# Reviewing a minibinder against a Streptomyces lytic polysaccharide monooxygenase

An arginine on a surface loop was the most distinctive residue of this site on a Streptomyces lytic polysaccharide monooxygenase. Beyond it lay a hydrophobic stretch running from loop into strand, and another loop carrying a glutamate, a leucine and a proline.

Target sequence: MRKHLAATACALLLAPLALTTGGTASAHGTSSSPPSRALVCKDLGVTNGGGGRTPNKACNAAYQRSGESPFSDWMSVAQIDVAGRHRSFLPDGKLCSGNQPKFSGLDLARDDWPAQKLPSNTEQTLVFKETARHAPSHFEYYVTKDGYNPTKPLAWKDLEAIPFLVAQQPALDTRTSWTTHLPAKKGRHLVFTIWQRELPSSGEAFYACSDVDFT

Starting binder, 69 residues: QRKKRRKELKLLRESIKEQEERAKLFREAMRKDPKMDPADKKRLKRYMKQFKEFEKKNFKELEKLKKEL

Structure prediction before any mutation:
Amino acid sequence: MRKHLAATACALLLAPLALTTGGTASAHGTSSSPPSRALVCKDLGVTNGGGGRTPNKACNAAYQRSGESPFSDWMSVAQIDVAGRHRSFLPDGKLCSGNQPKFSGLDLARDDWPAQKLPSNTEQTLVFKETARHAPSHFEYYVTKDGYNPTKPLAWKDLEAIPFLVAQQPALDTRTSWTTHLPAKKGRHLVFTIWQRELPSSGEAFYACSDVDFT
Amino acid sequence: QRKKRRKELKLLRESIKEQEERAKLFREAMRKDPKMDPADKKRLKRYMKQFKEFEKKNFKELEKLKKEL
Repeated sequence: MRKHLAATACALLLAPLALTTGGTASAHGTSSSPPSRALVCKDLGVTNGGGGRTPNKACNAAYQRSGESPFSDWMSVAQIDVAGRHRSFLPDGKLCSGNQPKFSGLDLARDDWPAQKLPSNTEQTLVFKETARHAPSHFEYYVTKDGYNPTKPLAWKDLEAIPFLVAQQPALDTRTSWTTHLPAKKGRHLVFTIWQRELPSSGEAFYACSDVDFT
Repeated sequence: QRKKRRKELKLLRESIKEQEERAKLFREAMRKDPKMDPADKKRLKRYMKQFKEFEKKNFKELEKLKKEL
């Protein structure tokens, strides 16, 4: 009689169950919904053979200001050792670049940055794109005050003092999207997103400026 | 190693001061708007608690590092 039983018993399939959670290596990310300036201009092809020559004048000006770095390295708008001290690490006018000179094009005060339409005062899902998980972390979302002027350098006083969302990513949590109630706003605004890794693991923080048009 | 720990101690002290300033802003927002929408009050209270928890964690880490130095 056949030897079918012995051959099948040797094929245990448990080896592929090693689901590795997450990378290590680098803490990198940006806001993908609403998309950060860096991500928007990258996706418009500002560096990809365009040489700073897209239909979008703000992306082109940012490329002329600081080259390709903000767009090729869109996931690295960050400071080390911040540990919640965002205002002392980011001077007024340097929030969007994370106070890194190589990203200074992201700080340009212009009213023609591409803006994501958002429904005012409604539920929306926000997404932060990580290239690797670095929990535990938390995320803070701020919106500009009424009367925001995009042609002036963004200052801390231009942001609402209270974030409209604080989201936690505890240890082992993979989630980087959240449904929240968007603030009641009208017209062009900026959403400022902070990703803060938590001590004692890291004091590193990431920053994103997302141009939005509340409808 | 000792230099790294002294730097971390400085970071924690400064972080605690910043968190205290943020808590002050939240308290002022509640005080200035007693007719605040109940949903907004609830959200603000939750955020105050979250930031207080962050401050407590940092203070515990600060005390641990002071003992090592």

All structures and binding changes described here were computed, not measured in the lab.

Initially, the binder's first helix gathered Leu11, Glu14, Ser15 and Glu18 around that arginine, target Arg85. Its second helix laid Tyr47 along the hydrophobic stretch, target Ile162 to Val166, and reached target Pro200 with Glu61. Each variant was compared with the parent sequence, meaning the best design up to that point.

## The Arg85 loop and the neighbouring strands

Bearing the Glu14→Asn, Ser15→Asp and Glu18→Asp substitutions, the binder was predicted to bind the target less strongly. The original residues had all rested against target Arg85, with Glu14 forming a salt bridge to it and Ser15 hydrogen-bonding to the backbone of target Ala83. The variant could not be placed on the target with confidence. A lost charge pair and shorter side chains at 14 and 18 may have loosened the fit, but no single substitution could be blamed.

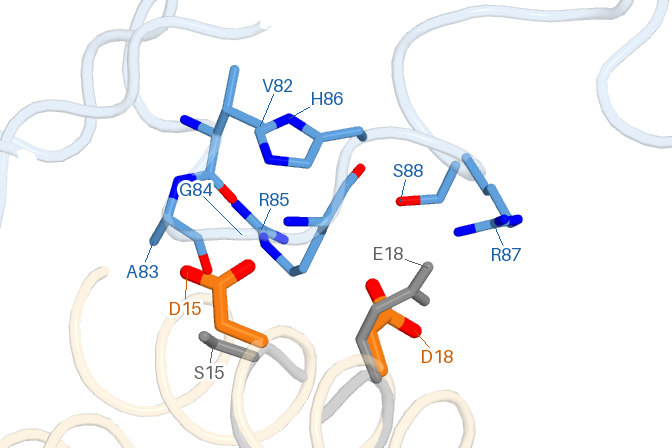
Ser15→Asp and Glu18→Asp laid onto the parent's pose near target Ala83, Gly84 and Arg85, with old side chains gray, new ones orange and target residues blue. Each close-up shows one of several predicted models, with close polar atoms joined by dashes; a bond that most other predictions lack is treated as absent in the text.

Under the Tyr47→Phe substitution, interaction with the target was expected to be essentially unaffected. The tyrosine had hydrogen-bonded to the backbone of target Phe164 and Val166. Phenylalanine, lacking the hydroxyl, gave up those bonds but lay along the whole stretch from target Ile162 to Val166, so broader nonpolar contact may have made up the difference. Tyr47 stayed in the parent sequence.

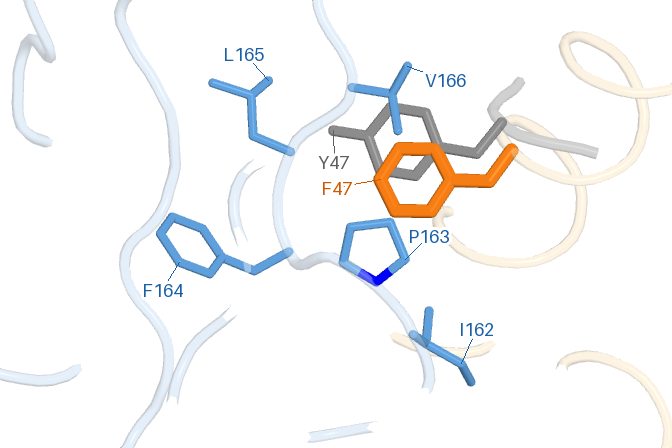
Tyr47→Phe beside target Ile162, Pro163, Phe164, Leu165 and Val166.

In models of the complex, the Lys7→Ala variant bound about as favorably as the parent sequence. The salt bridge to target Asp81 disappeared, and alanine found no lasting partner. Elsewhere, binder Arg22 and Arg43 gained hydrogen bonds to the backbone of target Gly84 and Pro163, respectively, which may have compensated. The substitution was not kept.

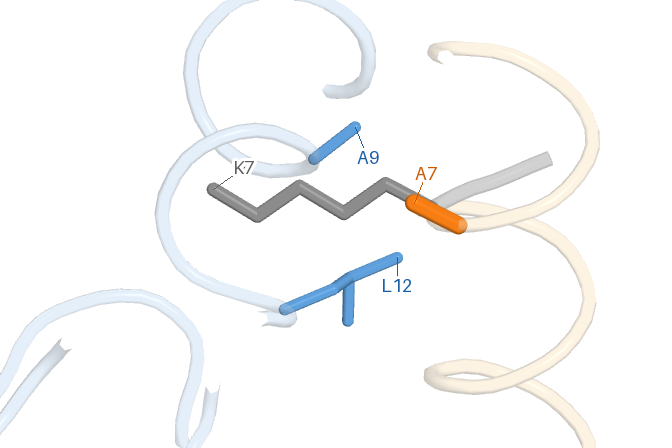
Lys7→Ala, with the old binder laid onto the new pose and target Ala9 and Leu12 drawn.

With Arg22→Ser, the binder's predicted grip on the target was about the same. Arginine had formed a salt bridge with target Glu140 while sitting near the like charge of target Arg87. The short serine engaged neither, so attraction and repulsion may have been removed together. Binder Leu11 also picked up contact with target Leu199. The parent sequence stood.

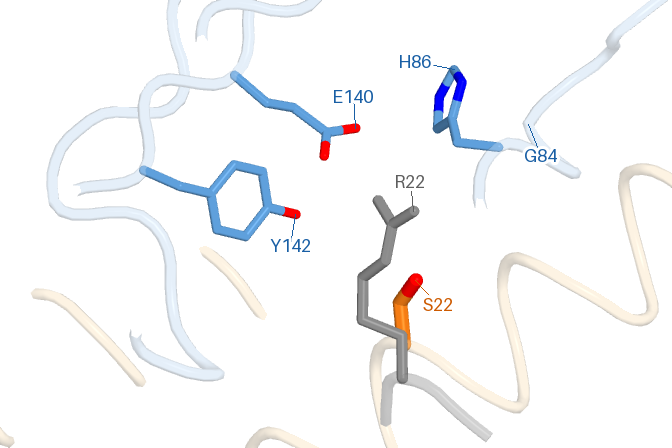
Arg22→Ser with target Gly84, His86, Glu140 and Tyr142.

## From Ala83 across to Pro200

Carrying Ser15→Asp, Arg43→Leu and Glu61→Asn, the binder was computed to bind less strongly. In the parent, Ser15 had nestled against target Ala83 and Arg85, Arg43 had grazed target Phe164, and Glu61 had leaned on target Pro200. No reliable pose emerged to show the new contacts. Aspartate at 15 was again a suspect, since it adds charge at a close contact, but its effect was not isolated.

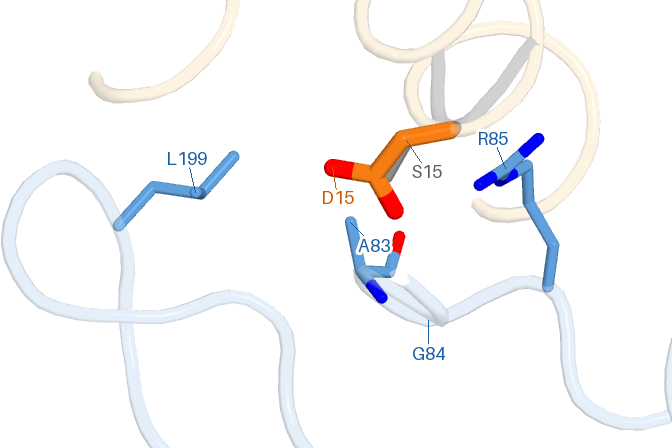
Ser15→Asp laid onto the parent's pose, with target Ala83, Gly84, Arg85 and Leu199.

Under the combination of Phe51→Tyr, Asn58→Glu and Glu61→Pro, interaction with the target was predicted to be disfavored. Phe51 had covered target Glu140 and Val166, Asn58 had brushed target Leu199, and Glu61 had met target Pro200. This variant's placement was also uncertain. Proline may have disrupted the second helix, or the added hydroxyl and negative charge may have fitted poorly. The starting design remained the parent sequence.

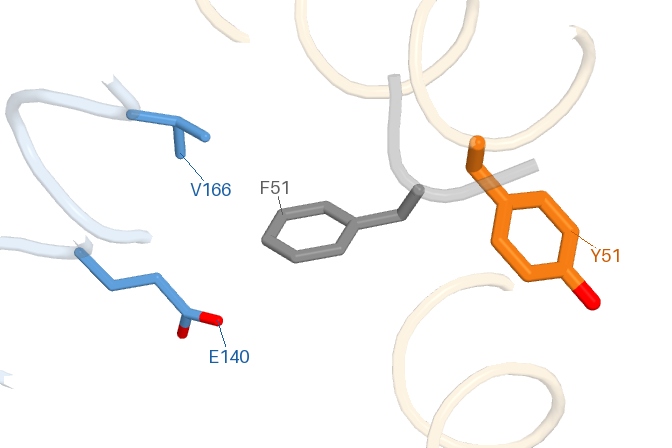
Phe51→Tyr laid onto the parent's pose beside target Glu140 and Val166.

In the modelled complex, the Glu61→Arg variant bound more favorably than the parent sequence. Direct contacts did not explain this, because arginine only skimmed target Pro200, where glutamate had sat more closely. One possibility was that a positive charge better suited a loop that also carried target Glu198. Arg61 was carried forward.

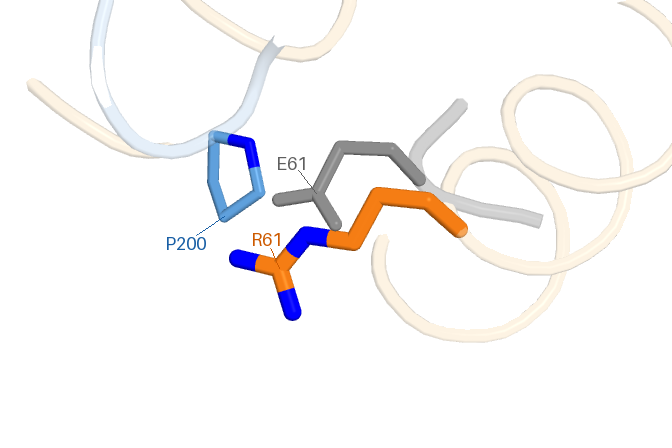
Glu61→Arg beside target Pro200.

## Gly84, Arg85 and the stretch around Phe164

With Glu18→Met, the binder was expected to grip the target about as well as before. Methionine lay against target Gly84 and Arg85 just as glutamate had, suggesting that this position contributed through side-chain bulk more than charge. Binder Leu11 gained contact with target Ala83, and binder Arg43 and Tyr47 with target Pro163, without net benefit. Glu18 was retained.

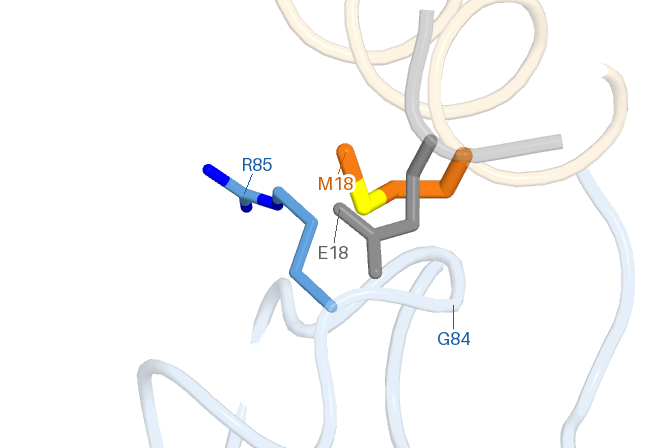
Glu18→Met near target Gly84 and Arg85, with the old binder laid onto the new pose.

Bearing the Tyr47→His substitution, the binder was predicted to bind the target far more strongly. In this parent, tyrosine had contacted target Phe164, Leu165 and Val166 and hydrogen-bonded to the Phe164 backbone. Histidine kept the Leu165 and Val166 contacts but traded Phe164 for target Pro163, resting against it and bonding to its backbone.

The rest of the interface shifted too. Binder Leu11, Leu25 and Arg43 settled against target Ala83, Ile162 and Phe164, respectively, while binder Glu14 lost its salt bridge to target Arg85 and binder Ser15 its hydrogen bond to target Ala83. Since phenylalanine had made little difference, a smaller ring that could still hydrogen-bond may have let the helices seat better. His47 joined the parent sequence.

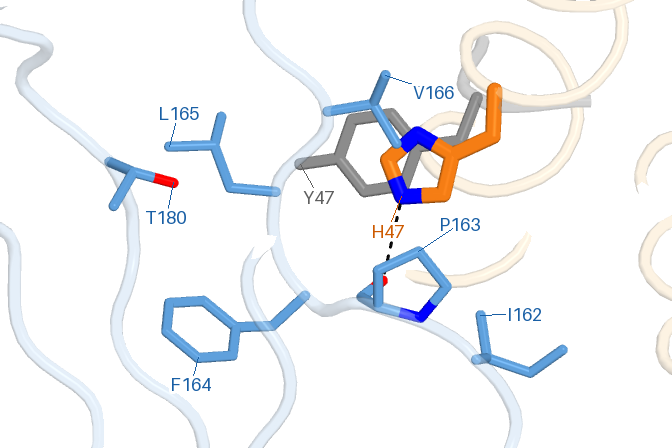
Tyr47→His with target Ile162 through Val166 and Thr180.

Under the Arg43→Leu substitution, the computed interaction with the target was strongly disfavored. Arginine had lain against target Phe164, whereas the shorter leucine hardly reached it. The recently gained contacts of binder Leu11 and Leu25 disappeared, although binder Ser15 recovered its bond to target Ala83 and binder Phe54 met target Val166. In this parent, contact with Phe164 may have steadied the whole arrangement. Arg43 was kept.

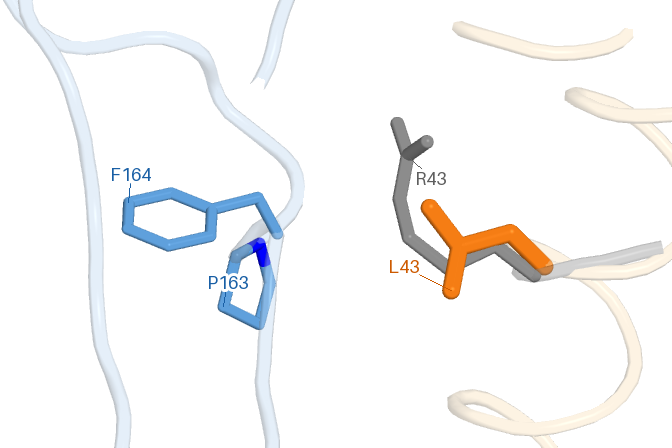
Arg43→Leu beside target Pro163 and Phe164.

## The two helices and the surface from His138 to Ala161

In models of the complex, the variant with Gln1→Asn, Gln19→Tyr and Leu25→Phe bound more favorably than the parent sequence. Position 1 had no persistent contact before or after. Gln19 had also lacked a partner, but tyrosine reached target His138 and Glu198 and hydrogen-bonded to the latter, making use of a side chain that is both aromatic and polar. Phe25 rested on target Ala161, whereas leucine had met target Ile162.

Binder Phe26 and Ala29 also left Ile162, while binder Arg61 closed onto target Pro200. Tyr19 offered the most plausible explanation for the gain, but it was not tested alone. All three substitutions were carried forward.

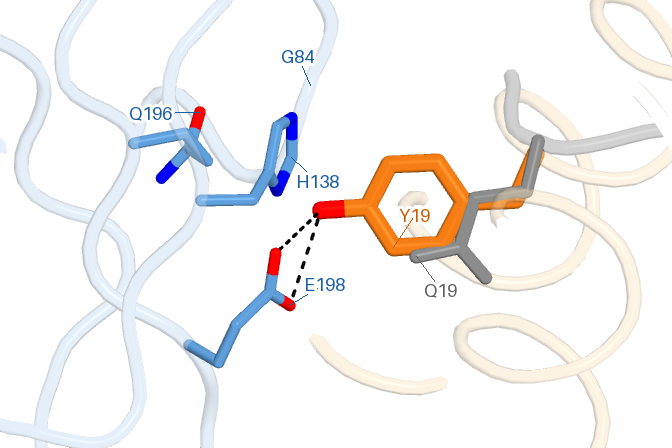
Gln19→Tyr with target Gly84, His138, Gln196 and Glu198.

With Lys4→Glu, the binder's modelled grip was about the same. Neither side chain held a stable contact with the target, so this charge reversal near the start of the first helix was probably too remote to matter. Lys4 remained.

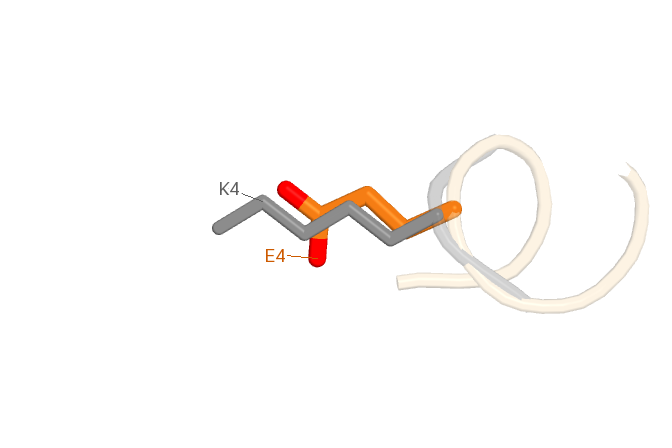
Lys4→Glu, with no target residue close enough to be drawn.

Bearing Arg43→Leu, now in the parent sequence containing Asn1, Tyr19 and Phe25, the binder was predicted to bind with roughly unchanged strength. Arginine's hydrogen bond to the backbone of target Pro163 was lost, but this time leucine stayed against target Phe164. That preserved contact, or added support from Tyr19, may explain why a previously costly substitution was tolerated. It was not adopted.

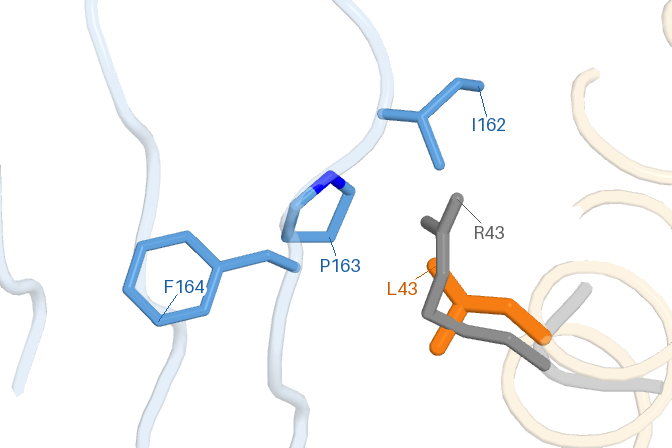
Arg43→Leu with target Ile162, Pro163 and Phe164.

Under the Glu63→Lys substitution, interaction with the target was expected to be largely unaffected. Neither residue engaged the target consistently. The contrast with Glu61→Arg suggested that any benefit of positive charge on the second helix depended on its location. The parent sequence was unchanged.

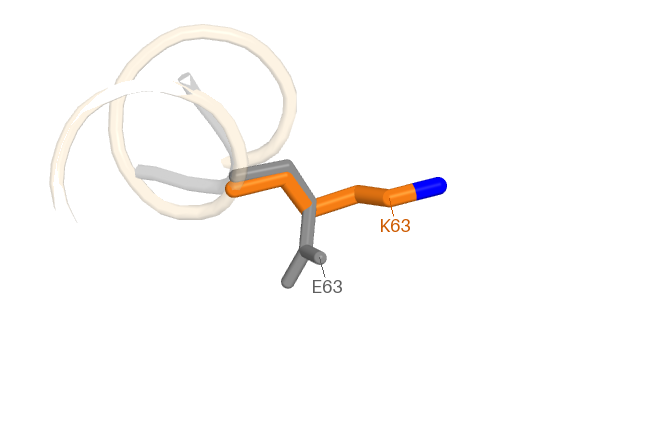
Glu63→Lys, with no target residue near enough to appear.

## Around Glu140, Tyr142 and Ala83

In the predicted complex, the Arg22→Met variant bound about as favorably as the parent sequence. Arginine had formed a salt bridge with target Glu140 and a hydrogen bond with target Tyr142, and methionine made only glancing contact with either. As with serine earlier, losing the arginine cost little, perhaps because its polar bonds only just repaid the cost of shedding water. Arg22 was left in place.

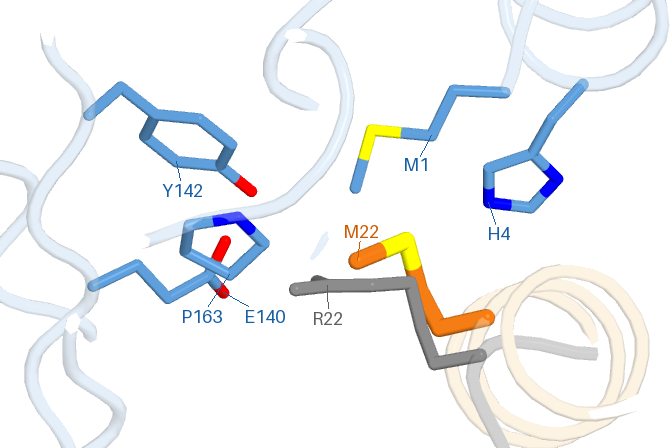
Arg22→Met with target Met1, His4, Glu140, Tyr142 and Pro163.

With Lys4→Glu, Ser15→Ala and Leu65→Val, the binder was computed to grip the target about the same. Positions 4 and 65 had no regular target partner in either form. Alanine sat against target Ala83 as serine had, and because this parent already lacked the serine's backbone hydrogen bond, the hydroxyl was probably dispensable. None of these substitutions was carried forward.

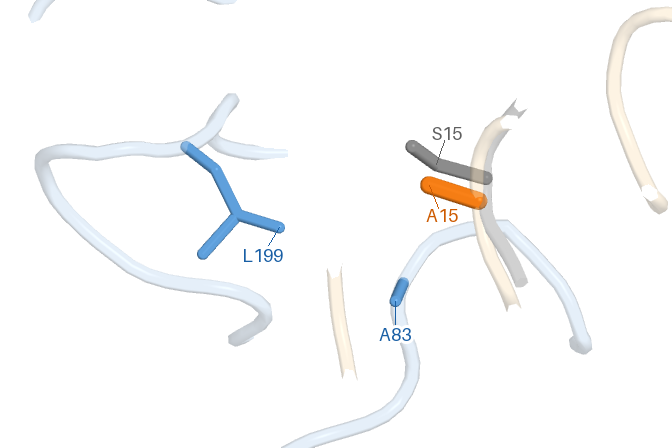
Ser15→Ala beside target Ala83 and Leu199.

## The interface as a whole

The best design combined Gln1→Asn, Gln19→Tyr, Leu25→Phe, Tyr47→His and Glu61→Arg. It was predicted to bind far better than the starting design, and its interface was modelled with confidence.

Final sequence: NRKKRRKELKLLRESIKEYEERAKFFREAMRKDPKMDPADKKRLKRHMKQFKEFEKKNFKRLEKLKKEL

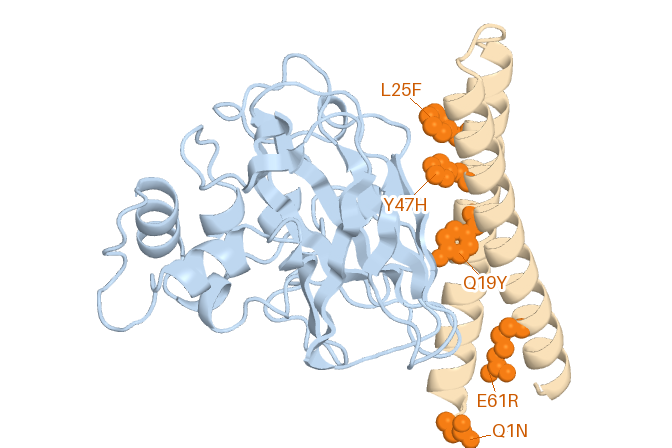
The whole final complex, with the target pale blue, the binder pale orange and side chains that differ from the start as orange spheres.

The predictions favored a binder that covered the target's Ile162 to Val166 stretch while hydrogen-bonding to its backbone. The clearest preference was for histidine, a compact polar ring, at binder position 47. Binder Phe26, Leu44, Gln50 and Phe51 also lined this stretch, though none was varied alone. Position 43 appeared to need a side chain that reached target Phe164, with arginine more dependable than leucine.

Around target His138, Glu198 and Pro200, the predictions favored arginine at binder position 61 and tyrosine at 19, the latter tested only together with Asn1 and Phe25. At the target's Arg85 loop, they accepted a small neutral residue at binder position 15 and a long one at 18, beside the nonpolar Leu11. The salt bridges from binder positions 7 and 22 each appeared optional. The changes to avoid, all implicated only in combinations, were aspartate at 15, shortened side chains at 14 and 18, and the grouping of Tyr51 and Glu58 with a proline at 61 in the second helix.